Client: Which surface of the toxin MazF does this nanobody cover?

The target: MSKNIATAYVRFVQVSGGKRRPIFILQETEDKVFFFDITTKFKNKAEEIKKHYFEIKEYENTGLKKHSWIDTYRRYSVSKKDTNVKHIGRLSDQDIHRLVKFLRKNAKK

The starting binder: EVQLVESGGGVVQPGGSLRLSCAASGFPIDVYNVYWYRQAAGIERELIASIDIAGFPNYVKSVKGRFTISRDNSENTMYLQMNSLRAEDTGLYYCAKPKNGGSVIPSNADQGNLYWGQGTLVTVSS

The two are predicted to dock like this:
């Protein structure tokens, strides 16, 4: 019903350009979307980086095709004028509860 | 059963302050995005502030810098601190949450997908 998984064009951090990729929407206003990035690239990351990656475990209704993680290290925003956001699914209630617990454990003091 | 109960409304002078509370029951306050709306007489409800599951607040332009949304998970309660109140802030203030888990900001078309409190009245006398 509420869709908090979408695809959007996300700019590369280090170089020019970007690509359309899945995102987990934290909040959507009239003109902006605030989100965490979703990635399938987990295995080769340093352990310090891996501790910010939340493993999605329930995929029914997510619209995701592959084993995926929410990268909670960096929170992004985009203007809806600048990016076509296409809603594709939702995170399960169980995974939302796990995510909230994960965010609290990792919160800065 | 899901319930949201607003309190803290009252009559204040322009420039004054009020703190509204939204006590939640039947769900943990921090597993949903939660919202404050207000409704002036003869006008549809408008979203004024929100706080997401990661704790990030957002505000509409008319209240930004004057209002602060927050959450106390131990009391299962959301708050709206309202400072520098103006006559146009007069209205009925509601808290709301999505019926299902989610991070999408409701529009008027989405208001049927929210649980609502009963409202608390704020009057700014000029």
């Amino acid at each position: 019903m509420s869709k908090n998984i979408a695809t959007a064009y996300v700019r590369f951090v280090q170089v020019s350009g970007g690509k359309r990729r899945p995102i987990f929407i934290l909040q959507e206003t009239e003109d902006k979307v605030f989100f965490f990035d979703i990635t399938t690239k987990f295995k080769n990351k340093a352990e310090e980086i891996k501790k910010h990656y939340f493993e999605i475990k329930e995929y029914e209704n997510t619209g995701l095709k592959k084993h995926s993680w929410i990268d909670t290290y960096r929170r992004y925003s985009v203007s809806k004028k600048d990016t076509n956001v296409k809603h594709i699914g939702r995170l399960s209630d169980q995974d939302i509860h796990r995510l909230v617990k994960f965010l609290r454990k990792n919160a800065k003091k | 059963e899901v319930q949201l109960v607003e309190s803290g409304g009252g009559v204040v002078q322009p420039g004054g302050s009020l703190r509204l509370s939204c006590a939640a029951s039947g769900f943990p306050i921090d597993v949903y995005n939660v919202y404050w709306y207000r409704q002036a007489a003869g006008i549809e409800r408008e979203l004024i502030a929100s706080i997401d599951i990661a704790g990030f607040p957002n505000y509409v332009k008319s209240v930004k810098g004057r209002f602060t949304i927050s959450r106390d998970n131990s009391e299962n309660t959301m708050y709206l601190q309202m400072n520098s109140l103006r006559a146009e802030d007069t209205g009925l203030y509601y808290c709301a949450k999505p019926k299902n888990g989610g991070s999408v900001i409701p529009s008027n078309a989405d208001q049927g997908n929210l649980y609502w409190g009963q409202g608390t009245l704020v009057t700014v006398s000029s």

Consultant: It covers target strands around F24 to E28, a helix spanning D93 to R104, the N-terminus and loop residue R75. All structures and binding effects here are computed, not measured. Numbering is sequential along each chain, without an antibody scheme.

Client: The starting binder is our template. Its N113, in CDR3, has no stable target contact. Summarise the binding consequence of N113L.

Consultant: Essentially unaltered binding is predicted. Leucine finds no lasting partner either, which probably explains the indifference.

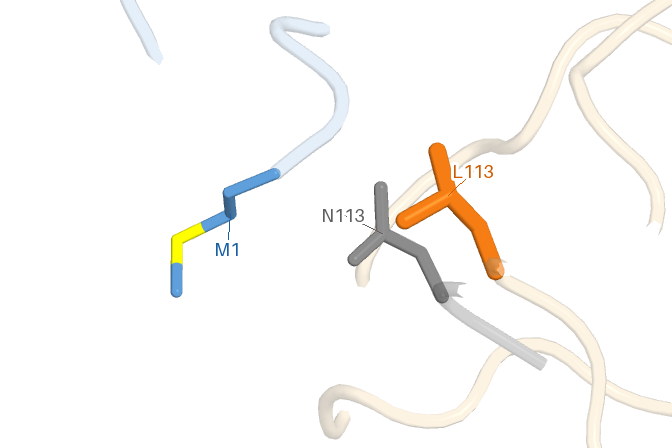
N113L near target M1, with the old side chain gray, the new one orange and target residues blue. Each close-up shows one of several predicted models, with close polar atoms joined by dashes; only those that persist from model to model count as bonds in the text.

Client: I53, in CDR2, rests against target F24 and V100. Could I53R weaken the interaction?

Consultant: Yes, it is predicted to weaken it greatly. No reliable pose emerges, but a charge is presumably costly to bury in this hydrophobic patch.

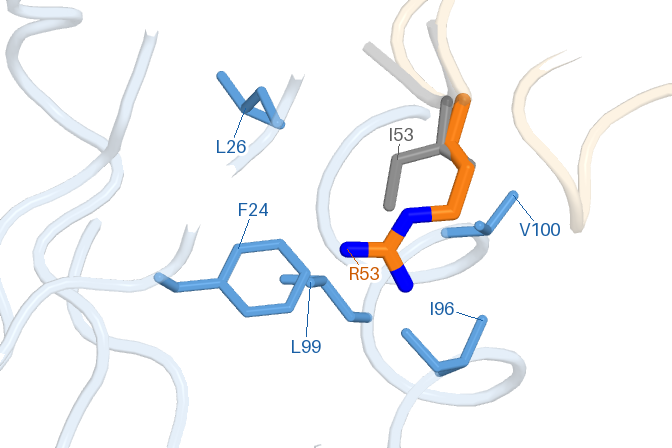
I53R laid onto the template's pose, beside target F24, L26 and V100.

Client: F56, in CDR2, lies against target R75, and its backbone hydrogen-bonds to target Q27. True or false: F56E makes a weaker binder.

Consultant: True, it is expected to become weaker. The pose is uncertain, so the cause is unclear, though carboxylate may suit the partly hydrophobic surroundings poorly.

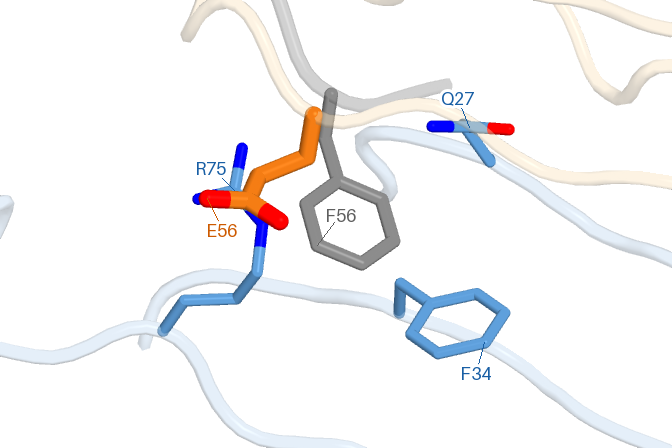
F56E with target Q27, F34 and R75.

Client: In CDR3, S103 hydrogen-bonds to the target's I25 backbone, V104 grazes its K3 and E28, and I105 grazes E28. Is the S103E, V104P, I105P variant a poorer binder than the template?

Consultant: No, it is modelled as equivalent. E103 hydrogen-bonds to target S2, P104 meets target I25, and P105 meets target Q27 and E28. These gains may merely offset the lost bond.

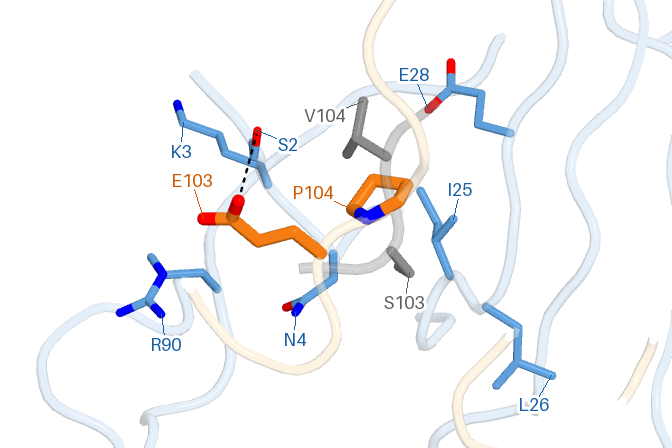
V104P and S103E with target S2, I25 and E28.

Client: Next come I53F, S103T and V104A, where the template touches target F24 and V100, bonds to I25, and skims K3 and E28, respectively. True or false: this variant binds less tightly.

Consultant: True, looser binding is predicted. F53 additionally reaches target L26, L99 and L103, T103 meets target I96, and A104 skims target N4. However, binder D52 loses target Q27, and binder A54 loses target L26. The ring may displace CDR2, though no change is isolated.

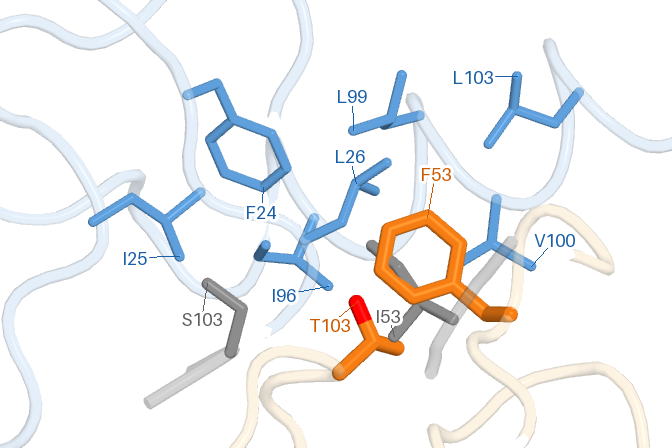
I53F and S103T with target F24, I96, L99 and V100.

Client: Binder I105 only brushes target E28. What does I105Y mean for binding?

Consultant: Little change is expected. Tyrosine leans on target E28 and T29, but covering such polar residues may earn little.

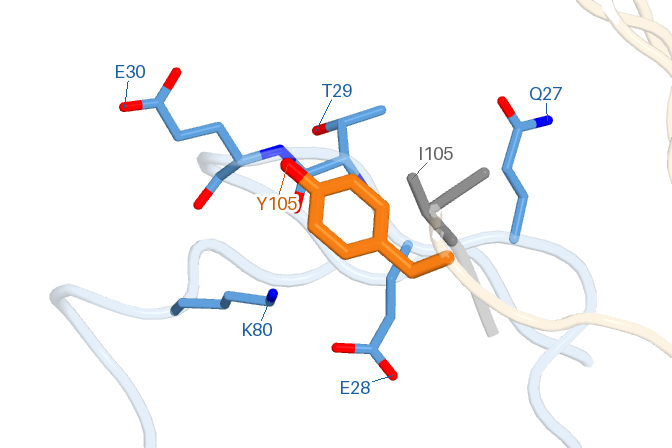
I105Y with target E28 and T29.

Client: N58, in CDR2, lightly touches target Q27, T29 and F34, while V104 and I105 both skim target E28. Could N58Y, V104E and I105N together weaken the interaction?

Consultant: Unlikely; they are predicted to strengthen it, and this becomes the template. Y58 settles against target T29 and F34, N105 meets target E28, and E104 makes only glancing contacts. Binder F56 gains target F36, although it and binder D52 lose their hydrogen bonds to target Q27. Aromatic packing plausibly helps, but the credit belongs to the set.

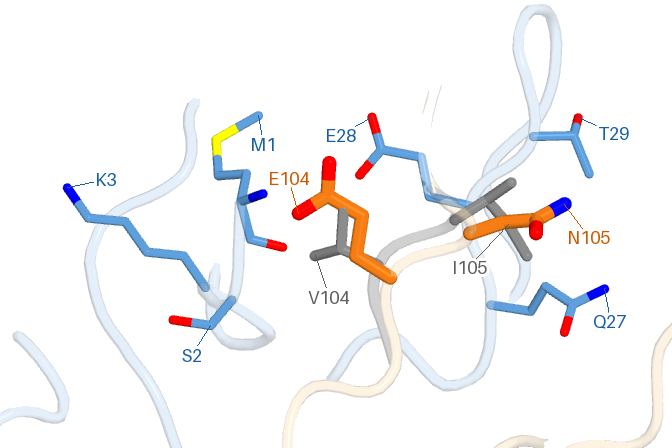
V104E and I105N with target S2, E28 and T29.

Client: Binder E104 now grazes target S2 and E28. True or false: reverting it with E104V weakens binding.

Consultant: False, modelled binding becomes stronger, making this the template, with N58Y and I105N retained. Valine only brushes target E28, and binder D30 gains packing against target R104. Removing a negative charge near E28 may relieve repulsion.

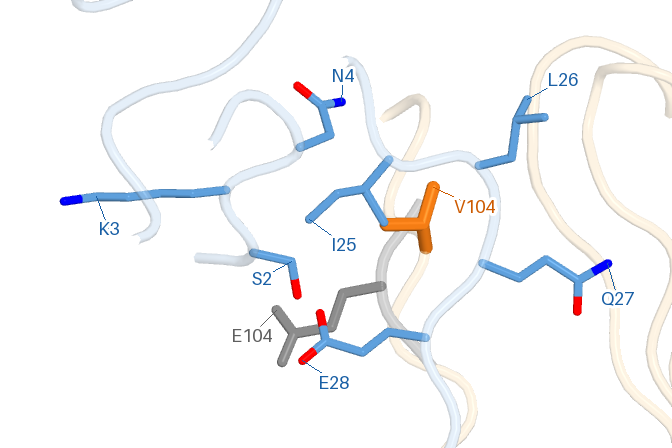
E104V with target S2 and E28.

Client: Binder Y58 contacts target T29 and F34; in CDR3, G102 skims target N4 and I96, and D110 has no stable partner. Is the Y58R, G102A, D110E variant a poorer binder?

Consultant: Yes, it is computed to be poorer. R58 keeps target F34 but loses T29, while the other positions' contacts are unchanged. Losing the ring is a plausible cause, though not an isolated one.

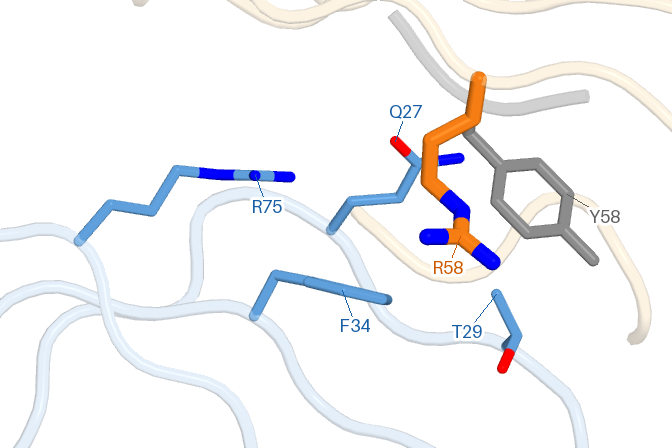
Y58R with target T29 and F34.

Client: In CDR2, S50 hydrogen-bonds to target Q27 and D52 touches target L26, while CDR3's V104 grazes target E28. True or false: the S50L, D52T, V104Y variant binds less tightly.

Consultant: True, far less tightly in the prediction. L50 touches target Q27 without a hydrogen bond, T52 keeps target L26, and binder I53 loses target F24. Binder N33, Y35 and the Y104 backbone gain bonds to Q27, apparently without compensating. Added bulk may disturb the fit.

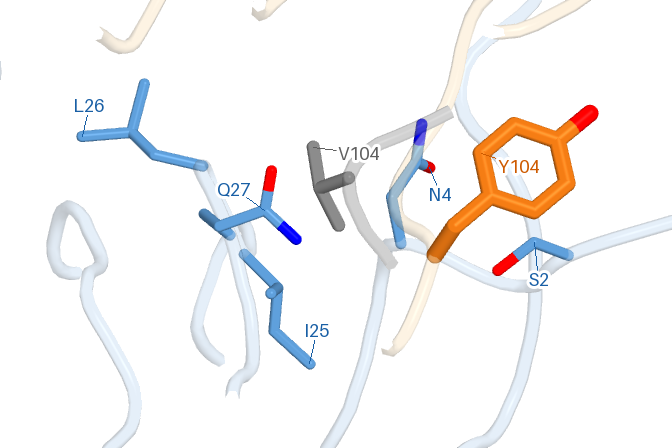
V104Y with target I25, L26 and Q27.

Client: N33, in CDR1, hydrogen-bonds to the target's L26 backbone. Binder S103 now only skims target S2, and D110 remains unengaged. Summarise the consequence of N33Y, S103R and D110F.

Consultant: Reduced binding is predicted. Y33 keeps the backbone bond, R103 bonds to the target's K3 backbone, and F110 finds no partner. The pose shifts, and binder Y58 trades target T29 for Q27 and R75. The larger side chains may force a less favorable seating.

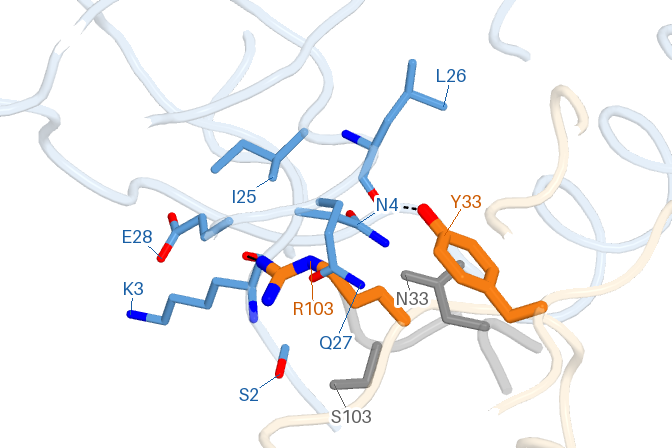
S103R and N33Y with target K3, L26 and Q27.

Client: G101, in CDR3, hardly reaches target D93. Could G101P weaken the interaction?

Consultant: Unlikely; it is expected to strengthen it, and the change joins the template. Proline nestles against D93 and I96 on the target helix. Binder V104 gains a backbone bond to target S2 and contact with N4, while binder D30 loses packing against target R104. Proline probably adds nonpolar contact while restricting a flexible loop, lowering the cost of ordering it.

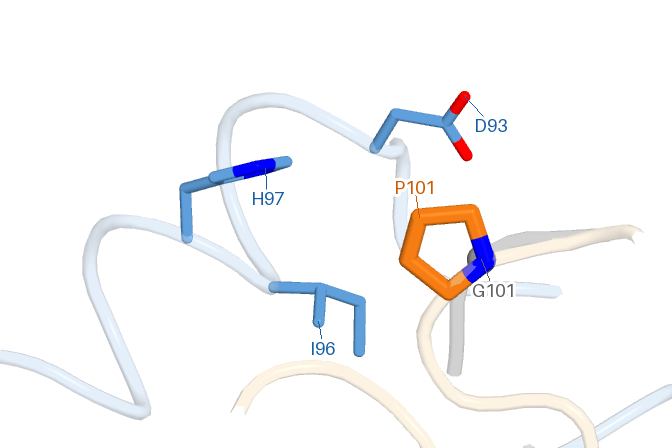
G101P with target D93, I96 and H97.

Client: I29, in CDR1, makes no lasting target contact. True or false: I29L makes a weaker binder.

Consultant: False; predicted binding barely shifts. Leucine is likewise unengaged, and this conservative swap probably leaves the loop intact.

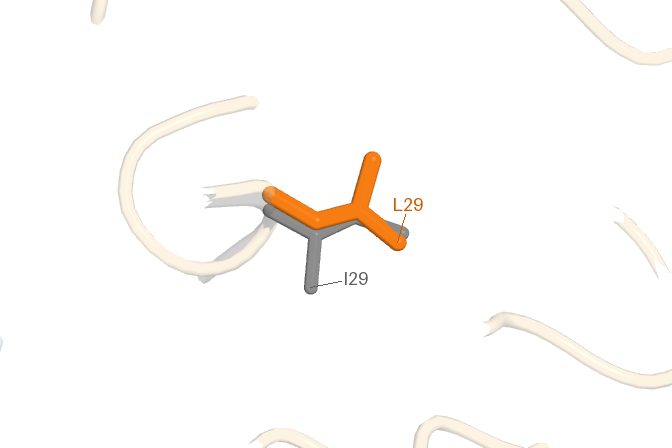
I29L, with no target residue close enough to draw.

Client: Binder Y58 sits against target T29 and F34. Is Y58F a poorer binder than the template?

Consultant: No, it is modelled as equivalent, and tyrosine stays. Phenylalanine keeps both contacts, suggesting that the hydroxyl is dispensable.

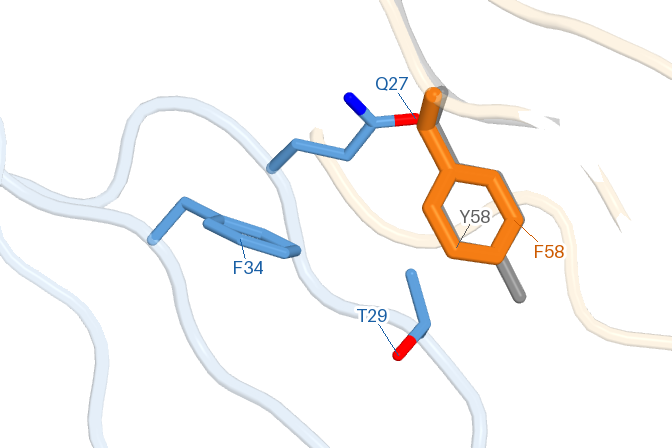
Y58F with target Q27, T29 and F34.

Client: P57, in CDR2, lacks a steady partner, P101 contacts target D93 and I96, and S103 brushes target S2. True or false: the P57Y, P101L, S103L variant binds less tightly.

Consultant: False; computed binding is roughly equal. Y57 grazes target R75, L101 keeps both helix contacts and adds target H97, and binder L103 meets target S2. Leucine may substitute for proline's nonpolar surface, though the accompanying changes could mask a cost.

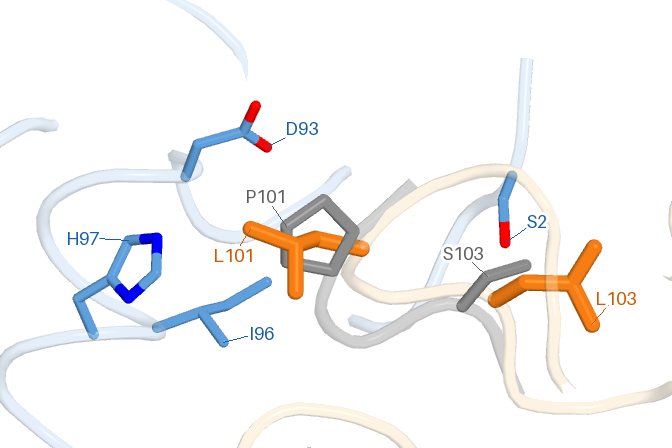
P101L and S103L with target S2, D93, I96 and H97.

Client: Binder N33 bonds to the target's L26 backbone, F56 touches target L26, F36 and R75, and the G102 backbone bonds to target N4. What follows from N33Q, F56M and G102H?

Consultant: Reduced binding is expected. Q33 bonds to target Q27 instead, M56 retains only target R75, and H102 meets target S2 and R90. Losing the backbone bonds may matter, but the effects cannot be separated.

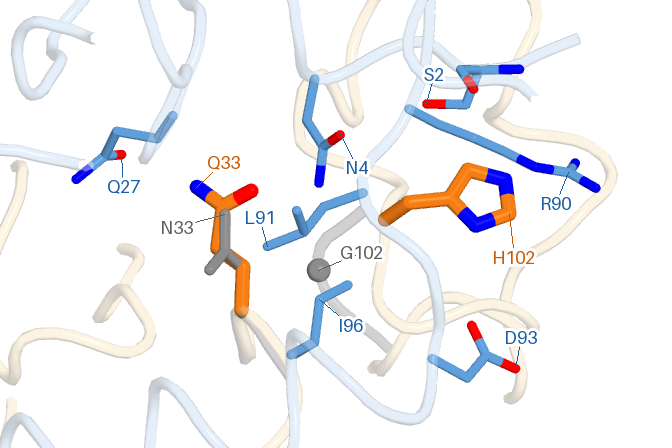
G102H and N33Q with target S2, N4, Q27 and R90.

Client: D30, in CDR1, touches target V100 and forms a salt bridge with target R104. Could D30E weaken the interaction?

Consultant: Unlikely; it is predicted to stay similar. Glutamate preserves both interactions, so charge seems more relevant than length. Binder V104 loses contacts with target N4, L26 and E28, without evident cost.

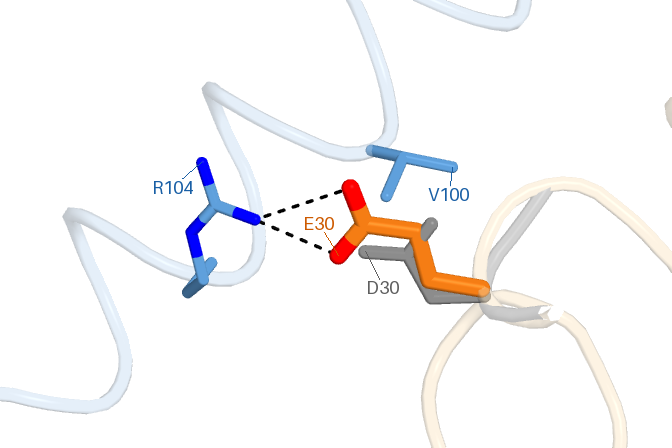
D30E with target V100 and R104.

Client: Binder F56 covers target L26, F36 and R75. True or false: F56G makes a weaker binder.

Consultant: False; modelled binding hardly moves, and the template stands. Glycine only skims target Q27 and R75, but binder D52 gains a salt bridge with R75 and binder I53 reaches target L26. These may compensate for the ring. The F56E penalty may therefore reflect adding glutamate more than removing phenylalanine, although the templates differ.

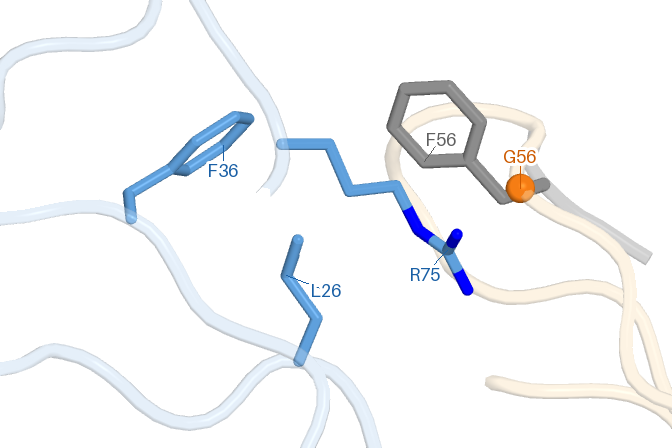
F56G with target L26, F36 and R75.

Client: Binder F56 has those same partners, Y58 contacts target T29 and F34, and P101 contacts target D93 and I96. Is the F56L, Y58W, P101N variant a poorer binder?

Consultant: Yes, it is predicted to be poorer. L56 touches target F34 and R75, W58 keeps tyrosine's partners, and N101 hydrogen-bonds to target D93 while touching I96. Binder V104 loses its bond to target S2, but that also happens in the neutral P101L combination. A polar residue at 101 may fit less well, though any of these changes could contribute.

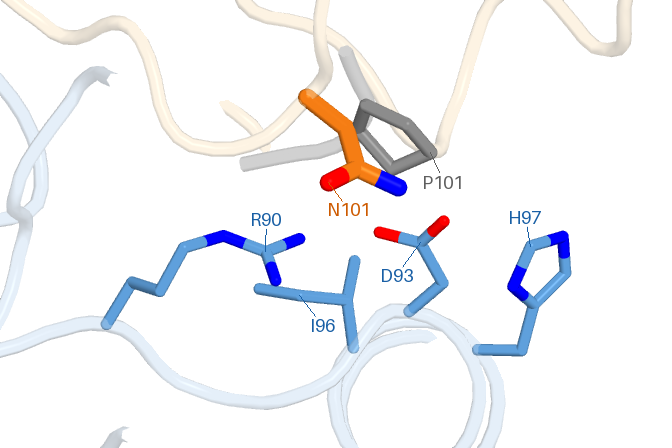
P101N with target D93, I96 and H97.

Client: Which design ranks best overall?

Consultant: The template carrying N58Y, G101P and I105N. Its predicted binding is far better than the starting binder's, and its interface is modelled confidently.

Its sequence: EVQLVESGGGVVQPGGSLRLSCAASGFPIDVYNVYWYRQAAGIERELIASIDIAGFPYYVKSVKGRFTISRDNSENTMYLQMNSLRAEDTGLYYCAKPKNPGSVNPSNADQGNLYWGQGTLVTVSS

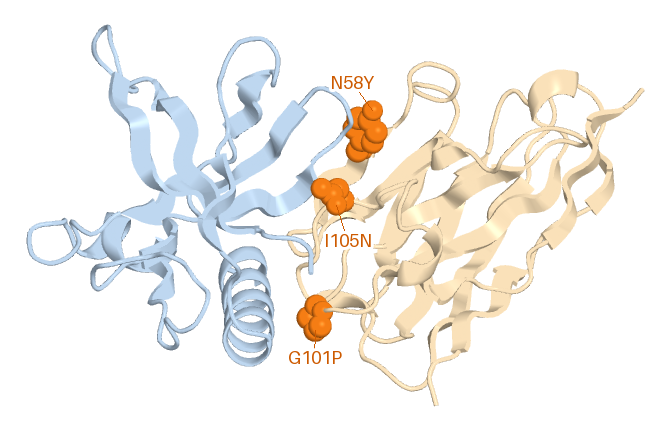
The final complex, with the target pale blue, the binder pale orange and side chains differing from the start as orange spheres.

Client: What does this target want from a binder?

Consultant: The predictions favor well-fitted nonpolar side chains: isoleucine at binder 53 against target F24 and V100, tyrosine or phenylalanine at 58 against target T29 and F34, and proline at 101 against target D93 and I96, where leucine may also serve. At binder 104, near target E28, they prefer valine to glutamate.

Around these, they favor keeping an acidic residue at binder 30 for target R104, compact hydrogen-bonding residues at 33 and 50 for the target's L26 backbone and Q27, and glycine at 102, whose backbone bonds to target N4. Support for those last three comes from combined changes, as does that for N105.

They disfavor arginine at binder 53, glutamate at 56, and combinations that enlarge 33, 50 or 53. The ring at 56 appears replaceable, and the swaps at noncontacting 29 and 113 offer nothing. Extra contacts alone do not ensure better predicted binding, especially when they displace existing ones.